Interviewer: How does a small helical binder cover a patch of greasy strands and helices with charged residues scattered around it? That is the problem posed by this site on a cupin domain-containing protein from Lactobacillus delbrueckii.

The target is: MPIAYEEIDNLARLPFKFFKRSNYAPKAPTHWHTGIEIDYLVSGEDFKVVIAGQTHHYNSGDIWAIDRSQIHAATGHKDRYYYVMGLIIDNNFLEKEVQYKFLCK

The starting binder, 72 residues long, is: MTKKERLKQLIRQLKLLEDYADQVKLMQKAMEKNNPENKEAGLKILSIASKIVSDKIKEVKSDIEEVLKELQ

Predicted starting complex, target first:
Amino acid sequence: MPIAYEEIDNLARLPFKFFKRSNYAPKAPTHWHTGIEIDYLVSGEDFKVVIAGQTHHYNSGDIWAIDRSQIHAATGHKDRYYYVMGLIIDNNFLEKEVQYKFLCK
Amino acid sequence: MTKKERLKQLIRQLKLLEDYADQVKLMQKAMEKNNPENKEAGLKILSIASKIVSDKIKEVKSDIEEVLKELQ
Repeated sequence: MPIAYEEIDNLARLPFKFFKRSNYAPKAPTHWHTGIEIDYLVSGEDFKVVIAGQTHHYNSGDIWAIDRSQIHAATGHKDRYYYVMGLIIDNNFLEKEVQYKFLCK
Repeated sequence: MTKKERLKQLIRQLKLLEDYADQVKLMQKAMEKNNPENKEAGLKILSIASKIVSDKIKEVKSDIEEVLKELQ
């Protein structure tokens, strides 16, 4: 869960999840989900993200997308602080709204 | 719930939605500037999120104006 989660999430009731996460030595173990995730590294250096077996090293200002069901993991350095913003779009909503448009690419 | 309490809830909701809109805007700018893998899909998703948040903001602002008129 994001550390800075809002208290009035029932009032926002959107078909997607926004999160902000800031912590030392972040580690997101290997996992997957059906929604598309977009992450933005607001601050932090050399944030290691493995997406579908491919290793990426991101820095402050970098943004990336994790497609549906791609296996991914993320690790920050032991003594470094990272601030990440993220957006995960519900798969069911995505299937209805973007299915034909998504196939065009 | 009183009208004053409802107004407070609507203002909290608006602040949350405006924060989400700002987040999407920052992510759109980053996506355009950095040209990452999956940029096209990412921009498409962010555009959808931007529109939904914008529409919800308009709805909540209208509700706030209605409650303010009732408090006159």

Designer: It lays two helices and their connecting loop across the site. Nothing here is measured: every structure and every change in binding is a model's prediction. Each mutant carries substitutions in the binder and is compared with the reference, the best design so far.

Interviewer: What does A41P/A49G do?

Designer: Computed binding stays about level, so the starting design remains the reference. In the binder's second helix, A41 has no steady partner, whereas proline touches target F102 and L103 and makes a backbone hydrogen bond to target Y100. Glycine at 49 nearly loses target F16. Gain and loss may cancel.

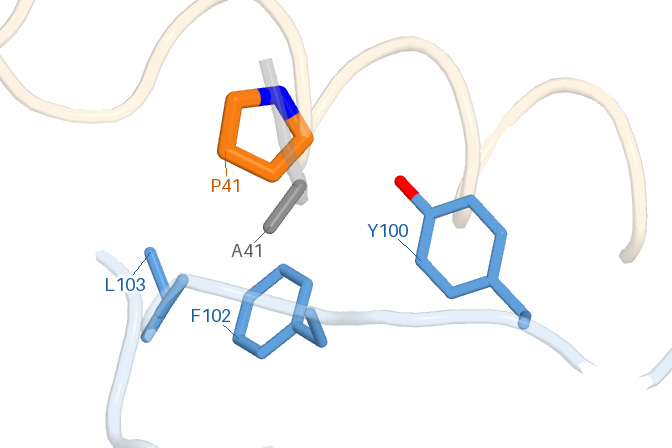
A41P beside target Y100, F102 and L103, with the old side chain gray, the new one orange and target residues blue. Throughout, dashed lines are the polar contacts of just the one model drawn; the text follows the consensus of the predictions, so the two can differ.

Interviewer: And D19K/I45V?

Designer: There is little change in computed binding, and neither is kept. Lysine at 19, in the first helix, gives up a salt bridge to target K20. Valine at 45 retains target I36, I38 and I89, and new contacts elsewhere may offset the missing bridge.

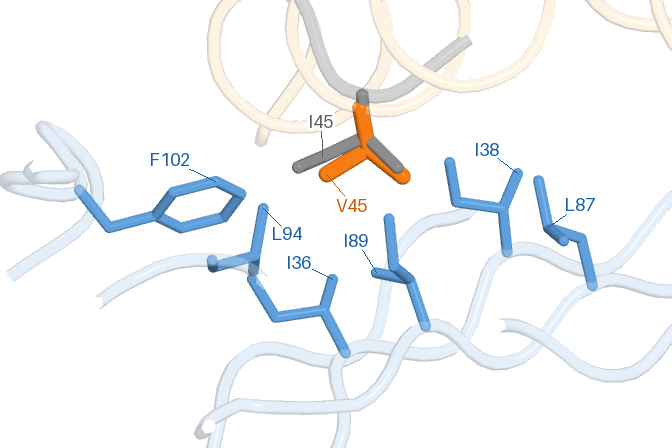
I45V among target I36, I38 and I89.

Interviewer: What about M27K/E37D?

Designer: Computed binding goes down sharply, and no reliable bound arrangement emerges. Binder M27 normally rests against target I38 and Y40, while E37, in the binder's loop, has no steady partner. Putting a charge on that hydrophobic patch is the likelier culprit.

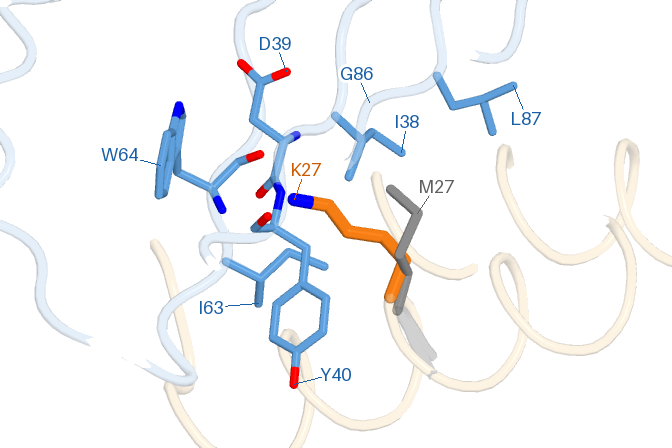
M27K laid onto the earlier design's pose, near target I38, Y40 and I63.

Interviewer: How does R12K/L17H/M27F/I45T fare?

Designer: It leaves computed binding about where it was. The binder shifts, and phenylalanine at 27 adds target I63, M85 and G86 to methionine's contacts. However, histidine at 17 only grazes target L14, and threonine at 45 loses target I36. Position 12 stays unengaged.

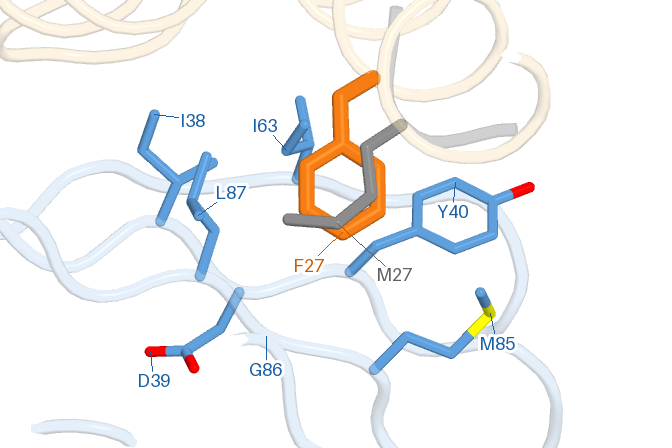
M27F with target I38, Y40, I63 and M85.

Interviewer: What happens with Q23M/P36V?

Designer: Computed binding goes up, and this mutant becomes the reference. Methionine at 23 gives up glutamine's hydrogen bond to the backbone of target G86 but still lies against target F18, K20 and M85. A flexible, nonpolar chain plausibly suits that largely greasy surface. Loop position 36 only brushes the target before and after, though its contribution cannot be separated.

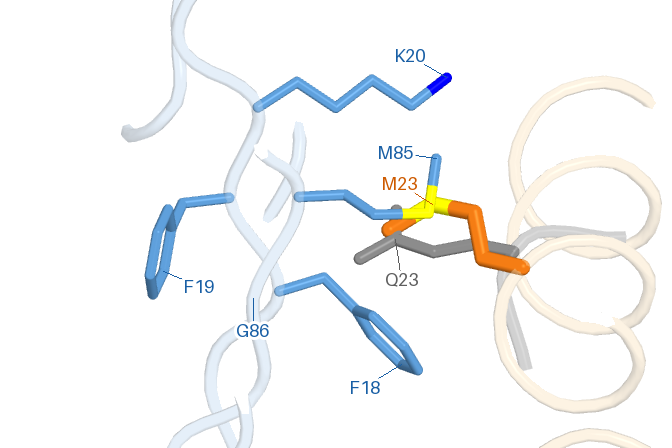
Q23M beside target F18, K20, M85 and G86.

Interviewer: And R12E/Q13K/M23Y/L26W?

Designer: Down goes computed binding, by a wide margin. The new aromatics at 23 and 26 add contacts, including tyrosine's hydrogen bonds to the target backbone. But positions 12 and 13 let go of the target loop around L11, and binder D19 loses its salt bridge. The bulky rings may disturb how the first helix sits.

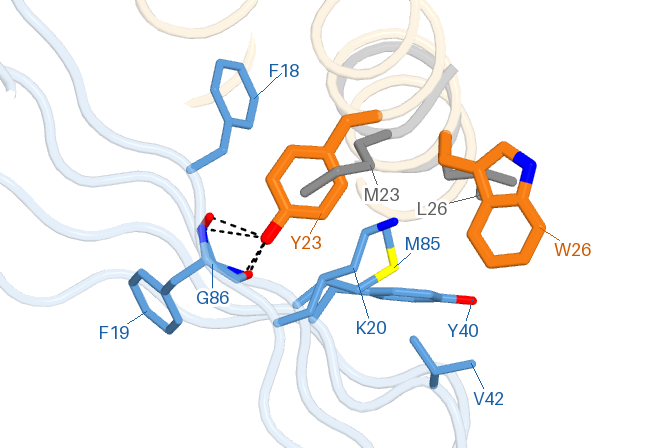
M23Y and L26W with target F18, K20, Y40 and M85.

Interviewer: What comes of Q13M/V36I?

Designer: Computed binding holds roughly steady, so the reference stands. Methionine at 13 keeps contact with target L11 without glutamine's hydrogen bonds to the target backbone, suggesting those bonds are replaceable. Position 36 still only skims target I63.

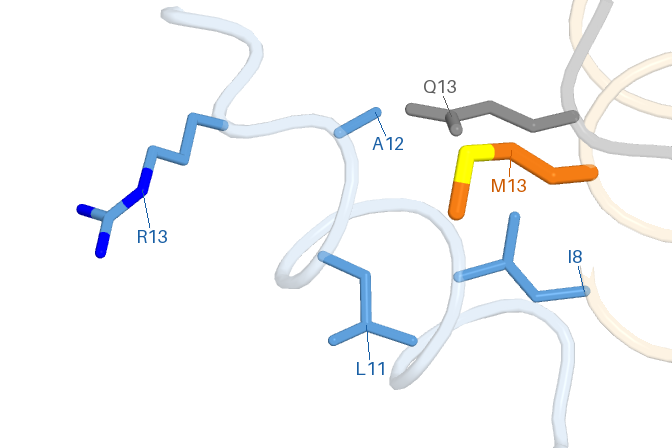
Q13M near target L11 and A12.

Interviewer: How about M31L/A49D?

Designer: That sends computed binding far down. Leucine at 31 keeps target I63 but loses target I38. Aspartate at 49 sits against target F16, as alanine does, and stripping water from a carboxylate in this nonpolar spot is probably costly.

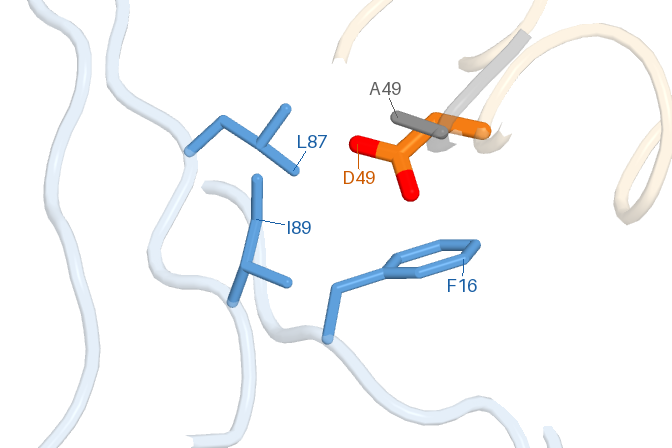
A49D beside target F16, L87 and I89.

Interviewer: And D19H/A30G?

Designer: Computed binding goes down. Histidine at 19 loses the salt bridge to target K20, while glycine at 30 lacks the methyl group that fits against target Y40 and I63. Glycine also tends to loosen helices, so either substitution could be responsible.

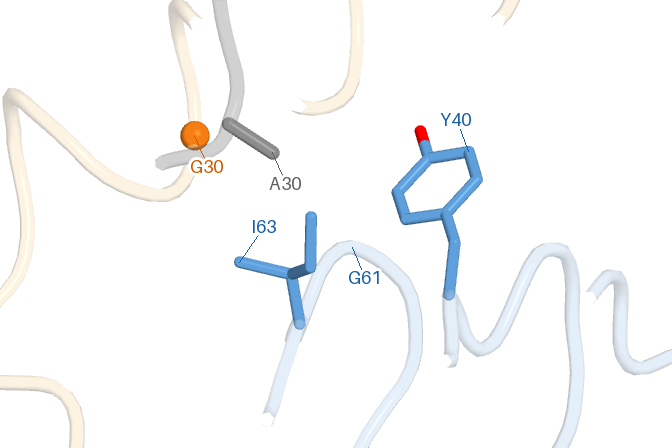
A30G near target Y40, G61 and I63.

Interviewer: What does R12S/Y20I/M23F/A49Y give?

Designer: Computed binding goes down steeply, with no dependable pose to inspect. In the reference, binder Y20 and M23 both meet target F18, and binder A49 faces target F16. Reshaping all three may spoil the fit, but blame cannot be assigned.

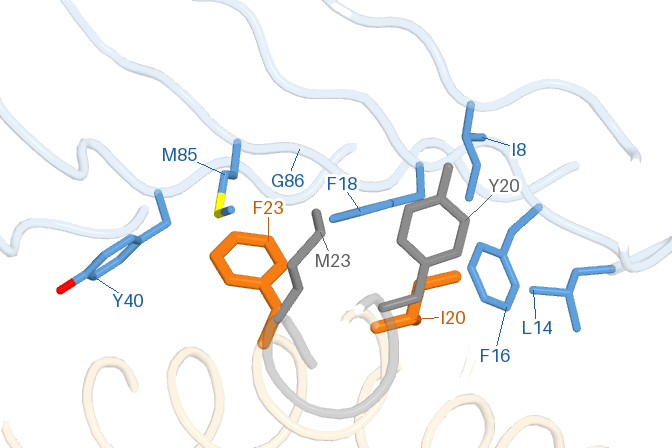
M23F and Y20I with target L14, F16, F18 and M85.

Interviewer: And L16K/Y20F/M31F/A41S?

Designer: This mutant takes computed binding down. Without its hydroxyl, the ring at 20 leaves target A12 and L14 for F16 and L87, while keeping F18. Binder L17 and V53 also lose target L14. The other substituted positions keep their partners, so a looser hold on that target loop is a reasonable guess.

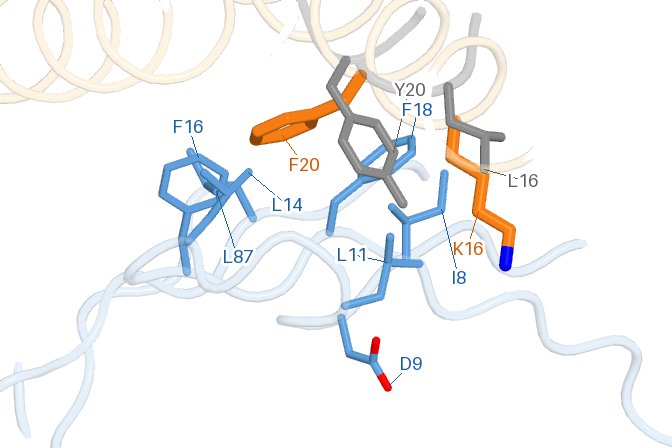
Y20F and L16K among target L11, L14, F16 and F18.

Interviewer: What about K44L/K56L?

Designer: Computed binding goes up, and both substitutions carry forward. On the second helix, the previously unengaged position 44 now grazes target K101, and leucine at 56 keeps target L14 while adding N10. The binder shifts, bringing its M1, Q9 and Q13 to target E7 and I8. The benefit may come from this resettling.

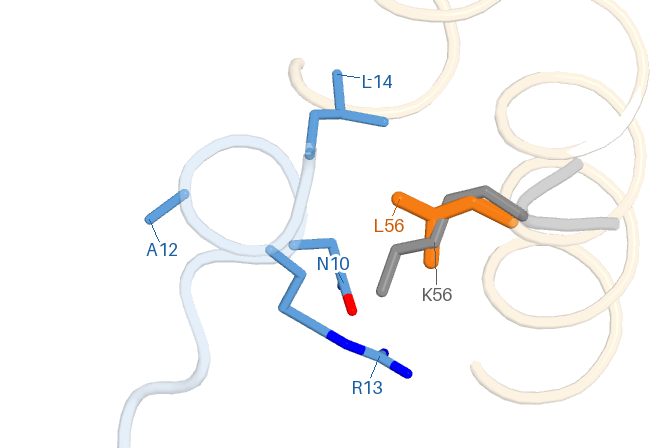
K56L beside target N10, R13 and L14.

Interviewer: How does R6V/L44M/I48M/L56V compare?

Designer: It brings computed binding down. Valine at 6 loses target Y5, valine at 56 trades target N10 for R13, and the contacts with target E7 and I8 disappear. Methionine at 48 keeps target F93 and E97, and position 44 loses only a glancing touch, so the trouble may lie near the target's N-terminus.

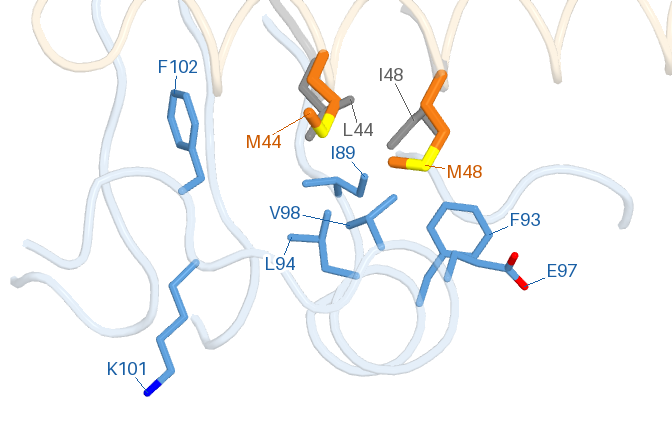
I48M and L44M near target F93, E97 and K101.

Interviewer: And Y20H/V24D?

Designer: Computed binding goes a long way down. Tyrosine at 20 spans target L11, L14 and F18, whereas histidine reaches only F18. Aspartate at 24 merely brushes that ring, where valine sits against it, and the binder shifts. Lost coverage probably matters, but this pair does not show what either does alone.

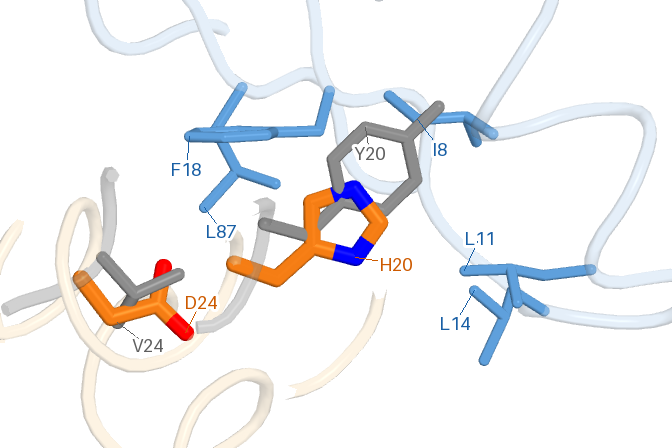
Y20H and V24D with target L11, L14, F18 and L87.

Interviewer: What is the effect of R6Q/V60F?

Designer: Computed binding moves down. Glutamine at 6 drops arginine's contact with target Y5, and phenylalanine at 60 drops valine's with target N10, despite being larger. The contacts with target E7 and I8 go too, suggesting that this edge of the interface loosens.

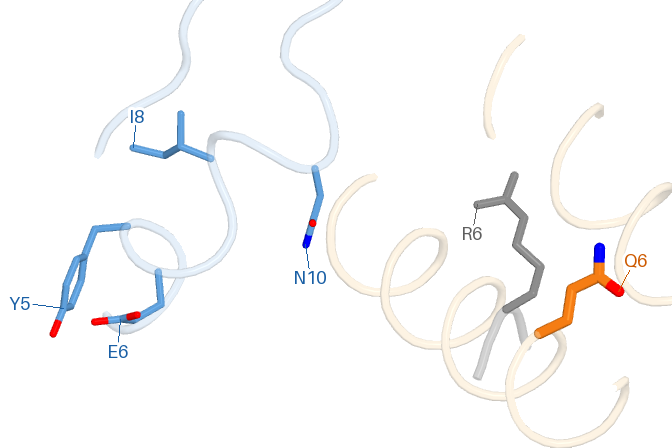
R6Q near target Y5, I8 and N10.

Interviewer: And D19A/M23Y?

Designer: Here too, computed binding goes down. Alanine at 19 cannot form the salt bridge, and tyrosine at 23 keeps target F18 and M85 but leaves K20. The binder shifts and its K33 pairs with target D62, apparently without making up for releasing target K20.

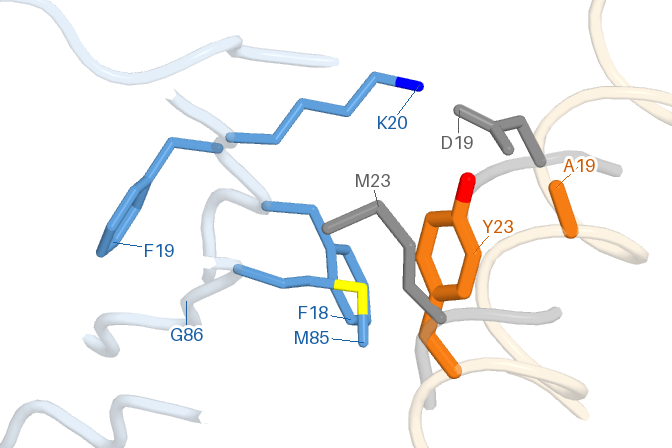
M23Y and D19A beside target F18, K20 and M85.

Interviewer: What about Y20H/L44R?

Designer: The pair pulls computed binding down. Histidine at 20 again keeps only target F18, while arginine at 44 grazes target V98 instead of K101. Two mutants with the same shrunken footprint point toward tyrosine being useful, though neither isolates it.

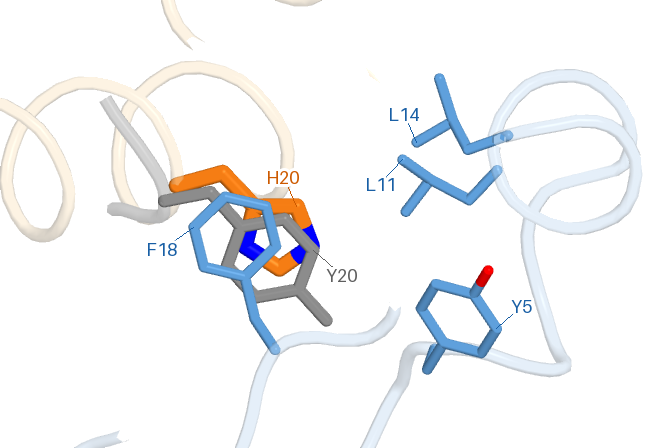
Y20H with target L11, L14 and F18.

Interviewer: And Q13N/L16V/M23I/A49N?

Designer: Computed binding goes down heavily, and the binder finds no convincing placement. In the reference, binder Q13 hydrogen-bonds to target I8 and N10, and binder L16 meets target L11. Shorter chains may miss those partners, while branched isoleucine at 23 or polar asparagine facing target F16 may fit poorly.

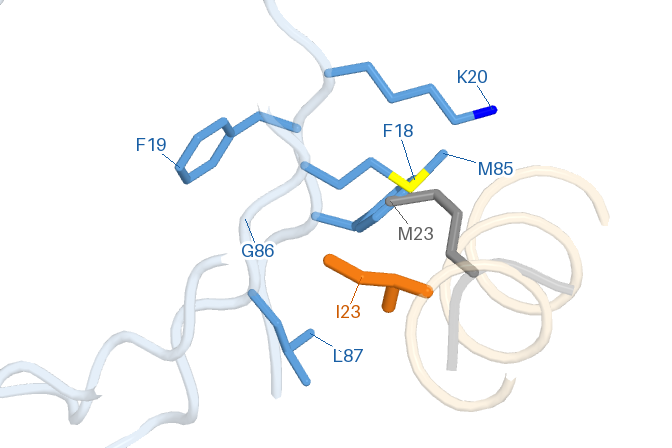
M23I near target F18, K20 and M85.

Interviewer: How does Q9Y/V24D/K51R/L56R fare?

Designer: Computed binding goes up, making this the reference. Tyrosine at 9 exchanges a hydrogen bond to target E7 for packing against target L11, and binder Q13 and L16 gain contacts on that same loop. Aspartate at 24 lies against target F18, so it is tolerated in this company. The arginines at 51 and 56 sit near like charges, target K101 and R13. Better loop packing may help, but the contacts do not fully explain the gain.

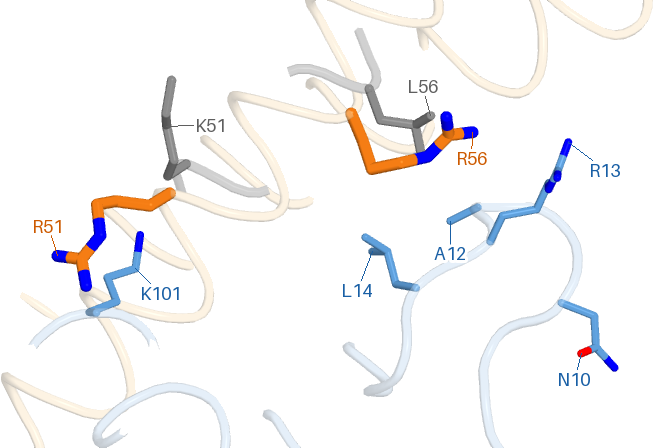
L56R and K51R with target R13, L14 and K101.

Interviewer: Which design comes out best overall?

Designer: That last mutant, whose computed binding is far above the start's. Relative to the starting binder, it carries Q9Y/Q23M/V24D/P36V/K44L/K51R/K56R, and its interface is predicted with confidence.

Its sequence is: MTKKERLKYLIRQLKLLEDYADMDKLMQKAMEKNNVENKEAGLLILSIASRIVSDRIKEVKSDIEEVLKELQ

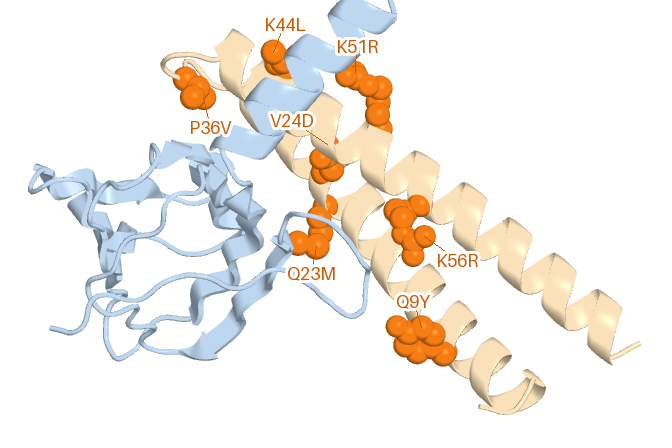
The final complex, with the target pale blue, the binder pale orange and side chains that differ from the start as orange spheres.

Interviewer: So what does this target want from a binder?

Designer: The predictions favor a mostly nonpolar face across both helices. On the first, that means tyrosine at 20 spanning target L14 and F18, flexible methionine at 23, and hydrophobic residues at 27, 30 and 31 over target I38, Y40 and I63. Binder positions 9, 13 and 16 cover target L11, and aspartate at 19 pairs with target K20, though that bridge seems dispensable in one mutant. On the second helix, aliphatic chains at 45, 48, 52 and 53 flank a small residue at 49 facing target F16.

Because the substitutions come in groups, the warnings are inferences. The predictions disfavor lysine at 27, polar or bulky residues at 49, rings or branching at 23, and replacing tyrosine at 20.